Designing an antibody Fv against ribosomal protein bS20

How can an antibody grip a surface that mixes oily and charged side chains? This site on the small ribosomal subunit protein bS20, from Chloroflexota, offers helices bearing methionine, leucine and glutamate, followed by a polar tail. A binder has to cover the hydrophobic patches while leaving nearby charges with water or a partner.

Target: MPRIKLANKIARATERRRLRNSTTKSRMKTAIAKVGKLIVAGNMELAEKETVKAISYIDKAVSAGVIHRNKGARLNSQLTRQLNQAMSKEKGG

Starting Fv: VH: EVQLVESGGGVVQPGRSLRLSCAASGFDFSSKYMHWVRQAPGRGLEWVAVISSDGSSKHYVDSVKGRFTISRDNSKNTLYLQMNSLRAEDTAVYFCASSNFSFRSPFRYWGQGTLVTVSS VL: DIQMTQSPSSLSASVGDRVTITCRASQSIEFHLNWYQQKPGKAPNLLIFAVRILYSGVPSRFSGSGSGTEFTLTISSLQPEDFAAYYCLQSHSTPSTFGQGTRLEIK

Here is the predicted structure of the unmutated complex.
């Protein structure tokens, strides 16, 4: 394969990977933010569902190398703590 | 200091009735779904019944339908289980438990249980 | 009704071992799968809810996985205080149903 054709093929592959990684990271961030919104709204069953979804996106991001395993573990821990704190709080009285 | 305290257990003959109570404190009882779960001696856990926070929705395991009635008095923070036509297979420790948002939510708080023995 | 089949029914293991307990649902329960621990003479305690979310205060050696109909509880390094019975519960539909339990004994 000519050097110029190989370089163009590599450049296109690099751009496709960059876009996939950006989309993966964006989906992860969106799901995490939605958990917070659902907790504030008091919709805890949907918050649980969205948390499971967010953890799945974090795991996919780690698997794809978009984020480091240690960052994935910290994000999962933060979501878990957030949901447990919401479950601990009592409304009304 | 969330507490759930069951009472009303005892030894009764088949065909008799018992009423169990579960007194709640330290949390907002009136906003919670409440459950009864039982455990026969040496056996596993069996879900028995659930009541919605306002008492408008009730569900039972088939083996107790028509014999047991779950109820609540939110002004007294108390859950009840009226058990009629008791059978030997109803012998168990009865726990009350709460779930925060719906019957699908995890059972977060549990009482210590009260023993019901149905024997001749 | 949804049946929950839990295996094994009993298990002997040593401190430090990795332990795996499985539950199979007779139909999809989505994410409405919880795990409970019960020590002798005590009420059950919530360990994990929504398949994999650790309840507050539960040690990180506990983990959950699975989806749909197949679910797993794992203890990554067994400790002496993990001597207990373990139960899965589906709360997707009424009647809610427990697995038959797994008694974990330490050698």
């Amino acid at each position: 394969m000519p050097r110029i054709k190989l370089a163009n093929k590599i450049a296109r592959a690099t751009e496709r990977r960059r876009l996939r990684n950006s989309t993966t990271k964006s989906r992860m961030k969106t799901a995490i933010a939605k958990v917070g919104k659902l907790i504030v709204a008091g919709n805890m069953e949907l918050a649980e569902k969205e948390t499971v979804k967010a953890i799945s996106y974090i795991d996919k991001a780690v698997s794809a190398g978009v984020i480091h395993r240690n960052k994935g573990a910290r994000l999962n821990s933060q979501l878990t703590r957030q949901l447990n704190q919401a479950m601990s709080k009592e409304k009304g009285g | 200091e969330v507490q759930l305290v069951e009472s009303g257990g005892g030894v009764v003959q088949p065909g008799r009735s018992l009423r169990l109570s579960c007194a709640a404190s330290g949390f907002d009882f009136s906003s919670k779904y409440m459950h009864w779960v039982r455990q026969a001696p040496g056996r596993g856990l069996e879900w028995v019944a659930v009541i919605s926070s306002d008492g408008s929705s009730k569900h039972y395991v088939d083996s107790v339908k028509g014999r047991f009635t779950i109820s609540r008095d939110n002004s007294k923070n108390t859950l009840y289980l009226q058990m009629n036509s008791l059978r030997a297979e109803d012998t168990a420790v009865y726990f009350c438990a709460s779930s925060n948002f719906s019957f699908r939510s995890p059972f977060r708080y549990w009482g210590q249980g009260t023993l019901v023995t149905v024997s001749s | 009704d949804i049946q929950m089949t839990q295996s094994p029914s009993s298990l002997s293991a040593s401190v430090g071992d990795r332990v795996t307990i499985t539950c199979r649902a007779s139909q999809s329960i989505e994410f409405h799968l919880n795990w409970y621990q019960q020590k002798p003479g005590k009420a059950p305690n919530l360990l994990i809810f929504a398949v994999r979310i650790l309840y507050s205060g539960v040690p990180s050696r506990f983990s959950g996985s699975g989806s749909g109909t197949e679910f797993t509880l794992t203890i990554s390094s067994l400790q002496p205080e993990d001597f207990a019975a373990y139960y899965c519960l589906q709360s997707h539909s009424t009647p809610s149903t427990f697995g038959q339990g797994t008694r974990l004994e330490i050698k």

All structures and binding effects here come from computation, and none has been tested experimentally. Binder residues carry H: or L: for heavy or light chain, numbered sequentially along each; unprefixed residues are the target's. Each candidate is compared with the template, the best design so far.

1. Problem: Is the H:D28R, H:P106D candidate predicted to bind worse than the template? Solution: No, it is equivalent. In CDR-H1, H:Arg28 makes a backbone hydrogen bond to Glu90, which aspartate only grazed. In CDR-H3, however, H:Asp106 brings negative charge near Glu48. These effects may cancel, and the template stays.

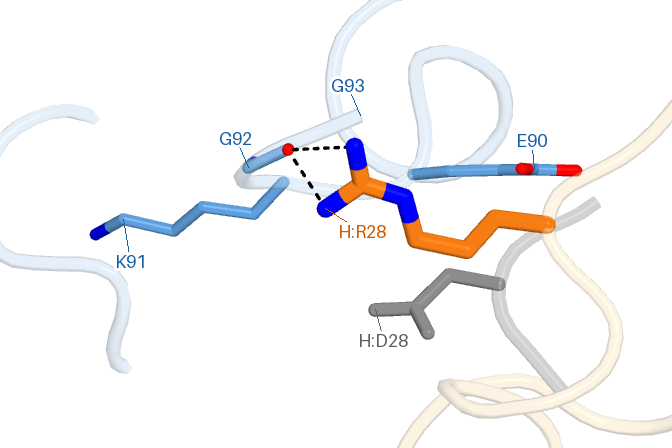
H:D28R near Glu90 and Lys91, with the old side chain gray, the new one orange and target residues blue. These views use one predicted model apiece and draw its polar contacts as dashes; the discussion ignores those that don't recur across predictions.

2. Problem: Say we engineer H:N100Y and H:R104K into CDR-H3. Is a gain, a loss or no real change expected? Solution: No real change. H:Tyr100 rests against Met87, replacing asparagine's hydrogen bond to that residue's backbone. H:Lys104 loses arginine's salt bridge to Glu45, while H:Tyr109 gains a hydrogen bond to Glu90, perhaps compensating.

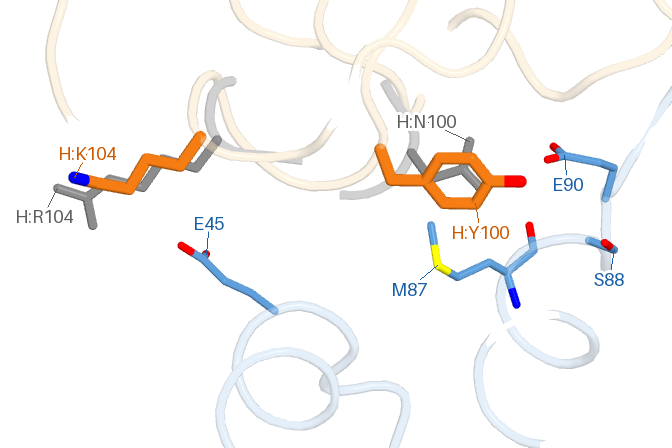
H:N100Y and H:R104K with Glu45, Met87 and Glu90.

3. Problem: If we swap in H:R108K and L:A50G, does the modelled hold change? Solution: Yes, it weakens greatly, and no reliable complex emerges. H:Arg108 in CDR-H3 lay against Met87 and Ser88 and hydrogen-bonded to the Met87 backbone; L:Ala50 in CDR-L2 hardly reached Val52. Lysine may poorly replace arginine's flat guanidinium group, though glycine could also loosen its loop.

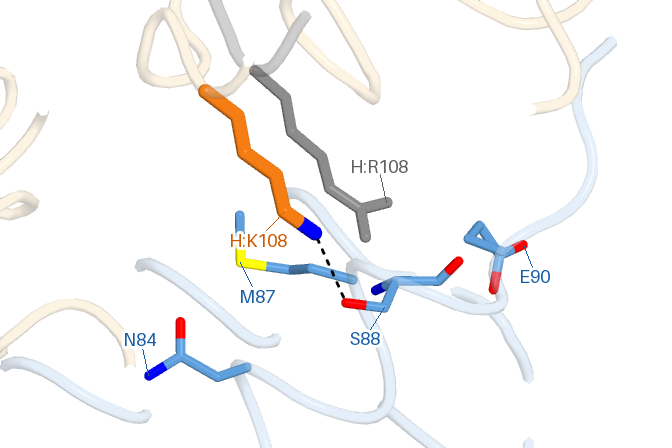
H:R108K beside Met87 and Ser88.

4. Problem: Is the H:K32E, H:F101L candidate a worse binder in the model? Solution: Yes, far worse, with no dependable placement. H:Lys32 in CDR-H1 formed a salt bridge with Glu90, and H:Phe101 in CDR-H3 covered Met44. Charge reversal plausibly repels Glu90, but the mutations are not separated.

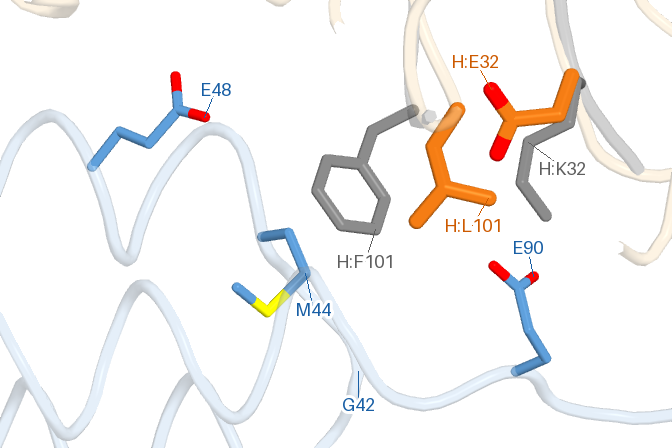
H:K32E and H:F101L laid onto the template's pose, with Met44 and Glu90.

5. Problem: Say we introduce H:K32N and H:F101N. Predicted gain, loss or no real change? Solution: No real change. The Glu90 salt bridge goes, H:Asn101 hydrogen-bonds to the Gly42 backbone, and H:Asn100 takes over contact with Met44. Neither original side chain seems essential, which supports repulsion as the previous candidate's trouble.

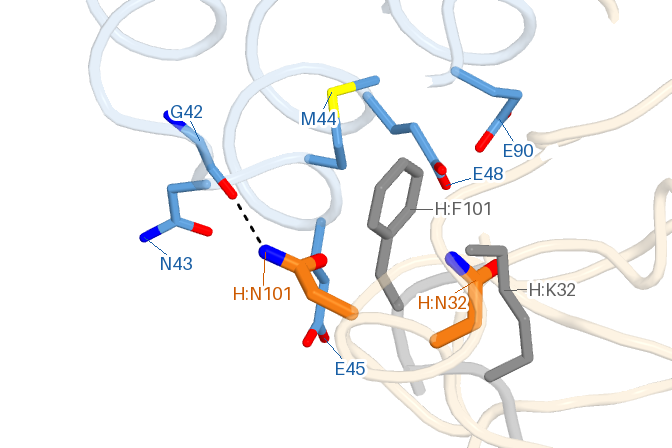
H:K32N and H:F101N with Gly42, Met44 and Glu90.

6. Problem: With H:R108Y and L:R52L, is the binder expected to hold on differently? Solution: Yes, it loses hold. H:Tyr108 still contacts Met87 but lacks the backbone hydrogen bond. In CDR-L2, L:Leu52 keeps Ile55 and adds Val52, giving up arginine's salt bridge to Asp59. Hydrophobic contact apparently fails to repay the lost polar bonds.

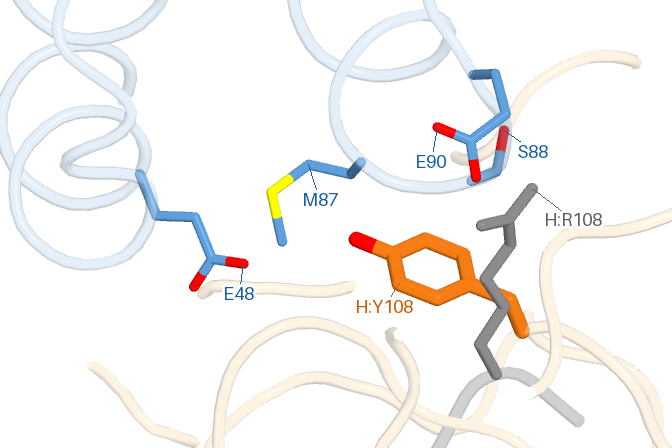
H:R108Y near Met87 and Ser88.

7. Problem: Is the H:F101I, L:L54K candidate computed to bind worse? Solution: Yes, it is worse. H:Ile101 still meets Met44, and L:Lys54 in CDR-L2 keeps its backbone hydrogen bond to Asn84. The losses lie elsewhere: H:Asn100 and L:Tyr55 let go of Met87, and L:Ser56 loses its hydrogen bond to Asn84. Similar losses were tolerated earlier, so the cause is unclear.

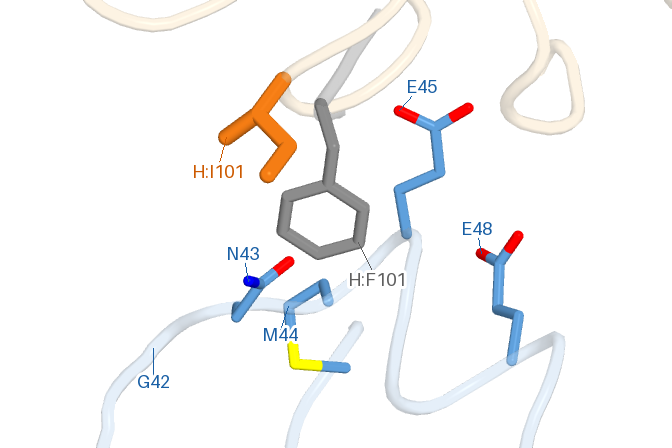
H:F101I beside Met44.

8. Problem: Say we make L:F49S alone. Does the model give a gain, a loss or no real change? Solution: A large loss, leaving no credible binding arrangement. This framework phenylalanine spans Glu48, Leu83 and Met87. Small, polar serine presumably leaves that largely hydrophobic patch uncovered.

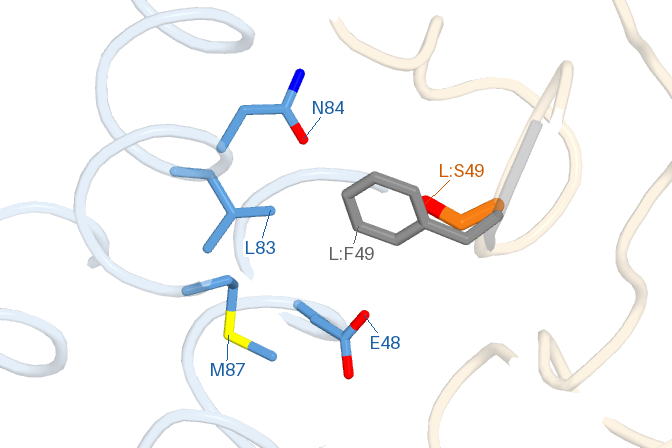
L:F49S with Glu48, Leu83 and Met87.

9. Problem: If we swap in H:R108M and L:I53S, does the predicted grip differ? Solution: Yes, it is much weaker, and the docking becomes uncertain. Methionine cannot donate arginine's hydrogen bond to Met87, and serine removes the bulk that L:Ile53 in CDR-L2 set against Thr51 and Leu83. Either could be responsible.

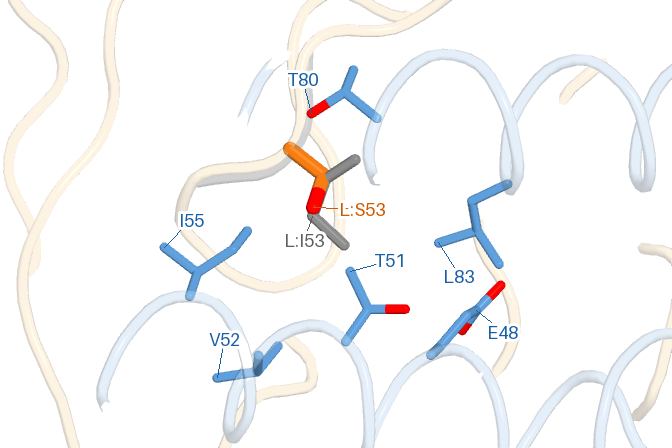
L:I53S laid onto the template's pose, near Thr51 and Leu83.

10. Problem: Is the L:R52K candidate predicted to bind worse? Solution: No, it is better, and becomes the template. Lysine gives up the Asp59 salt bridge but keeps Ile55, adds Val52 and hydrogen-bonds to the target's Ser56. Its flexible stem seems to supply the packing leucine offered, while its charged tip still finds a partner.

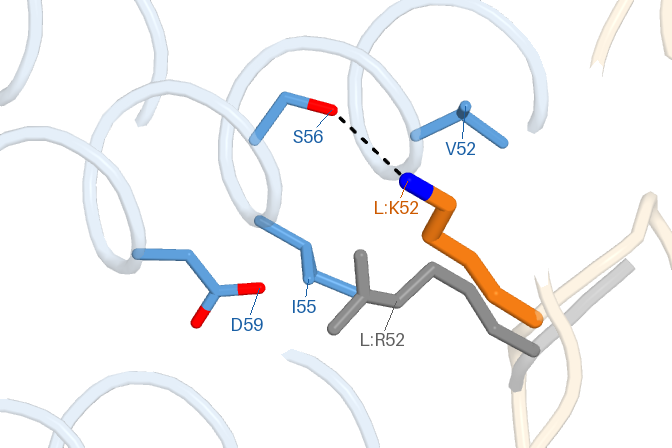
L:R52K with Val52, Ile55, Ser56 and Asp59.

11. Problem: Say we add H:D28T and H:S31K in CDR-H1. Expected gain, loss or no real change? Solution: No real change. H:Thr28 preserves the backbone hydrogen bond to Glu90 that aspartate makes in this template. Serine only brushed Lys91, and H:Lys31 finds no lasting partner, so these side chains probably matter little here.

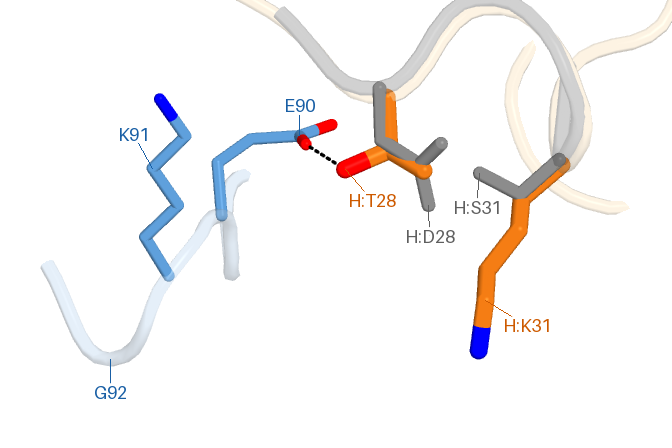
H:D28T and H:S31K near Glu90 and Lys91.

12. Problem: If we swap in L:F49N, does the modelled hold change? Solution: Yes, it falls sharply, with no trustworthy complex. Asparagine is larger than serine but still polar, and likely cannot replace the ring's cover over Glu48, Leu83 and Met87.

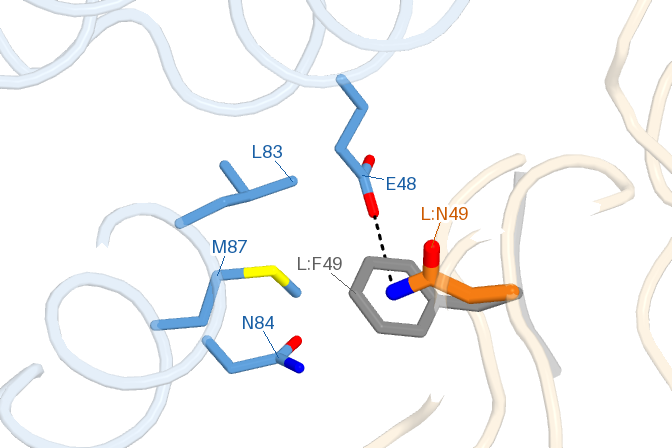
L:F49N with Glu48, Leu83 and Met87.

13. Problem: Is the L:L54F candidate expected to bind worse? Solution: Yes, it is worse. The backbone hydrogen bond to Asn84 survives, and H:Arg108 regains packing against Met87, so the contacts do not explain the decline. The bulky ring may suit this loop poorly.

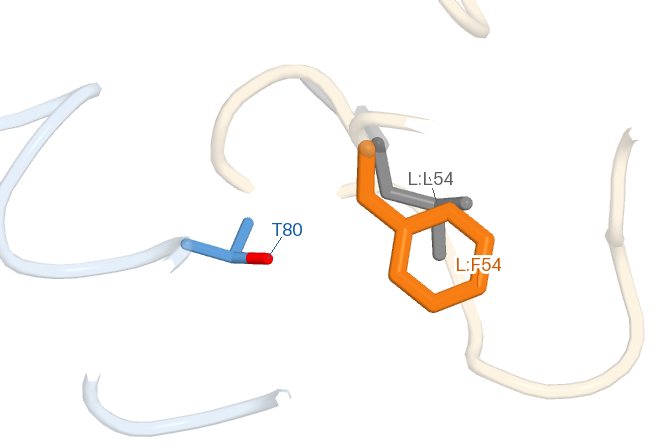
L:L54F near Thr80.

14. Problem: Say we introduce H:N100D. Computed gain, loss or no real change? Solution: No real change. Aspartate lacks the amide that donated a hydrogen bond to the Met87 backbone, and scarcely reaches that residue. H:Arg108 settles against Met87, possibly making up the difference.

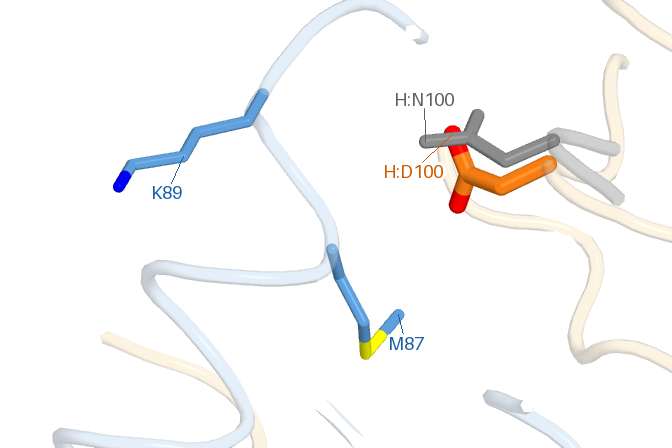
H:N100D with Met87 and Lys89.

15. Problem: With H:S105R and L:L54P, does the predicted hold differ? Solution: Yes, it holds on far better, and both mutations are kept. In CDR-H3, where serine had no stable contact, H:Arg105 forms salt bridges with Glu48 and Glu90. L:Pro54 keeps the Asn84 hydrogen bond and nestles against Thr80, perhaps stiffening CDR-L2. The heavy chain's contacts shift tailward: H:Asp28 engages Gly92, H:Asn100 trades Met87 for Glu90, and H:Phe101 leaves Met44 and Met87. Neither mutation is tested alone, so the credit cannot be divided.

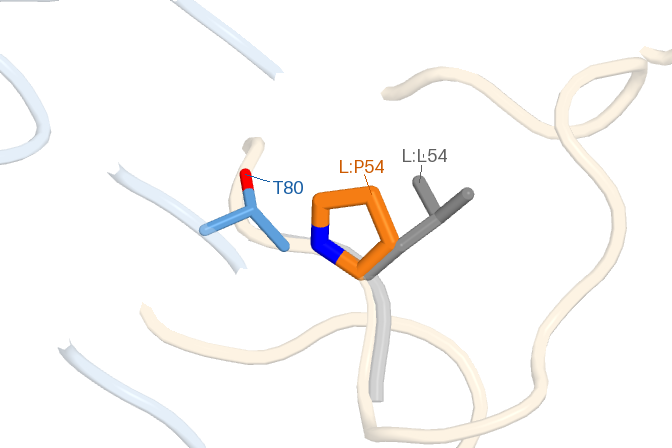
L:L54P beside Thr80.

The best design carries L:R52K, H:S105R and L:L54P, and is predicted to bind far better than the start, with a confidently modelled interface.

Final Fv: VH: EVQLVESGGGVVQPGRSLRLSCAASGFDFSSKYMHWVRQAPGRGLEWVAVISSDGSSKHYVDSVKGRFTISRDNSKNTLYLQMNSLRAEDTAVYFCASSNFSFRRPFRYWGQGTLVTVSS VL: DIQMTQSPSSLSASVGDRVTITCRASQSIEFHLNWYQQKPGKAPNLLIFAVKIPYSGVPSRFSGSGSGTEFTLTISSLQPEDFAAYYCLQSHSTPSTFGQGTRLEIK

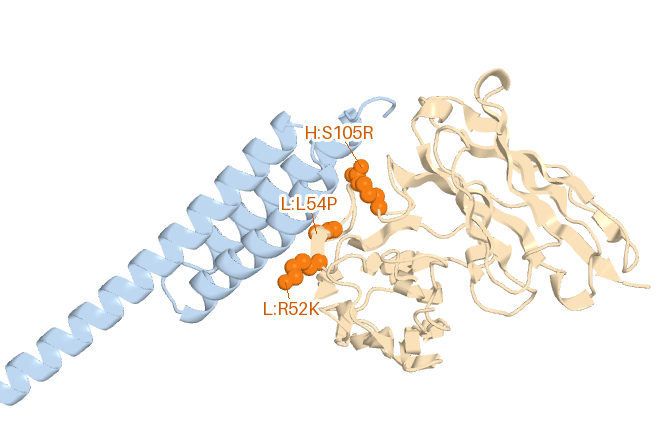
The final complex, with the target pale blue, the binder pale orange and mutated side chains as orange spheres.

What does this target want? The predictions favor hydrophobic cover over Leu83 and Met87, most clearly from L:Phe49, with L:Ile53 and L:Tyr55 alongside. At L:52 they prefer lysine, which combines packing on Val52 and Ile55 with a hydrogen bond to Ser56. They also favor, as a pair, H:Arg105 between Glu48 and Glu90 and compact L:Pro54 against Thr80. H:Arg108, bonded to the Met87 backbone, looks worth keeping, since every candidate replacing it fares worse, though always with another mutation present. H:28, H:31 and H:100 appear more tolerant.

The predictions argue against small polar residues at L:49 and phenylalanine at L:54. Less certainly, because they come from paired mutations, they also discourage lysine at L:54, serine at L:53 and a negative charge at H:32 facing Glu90.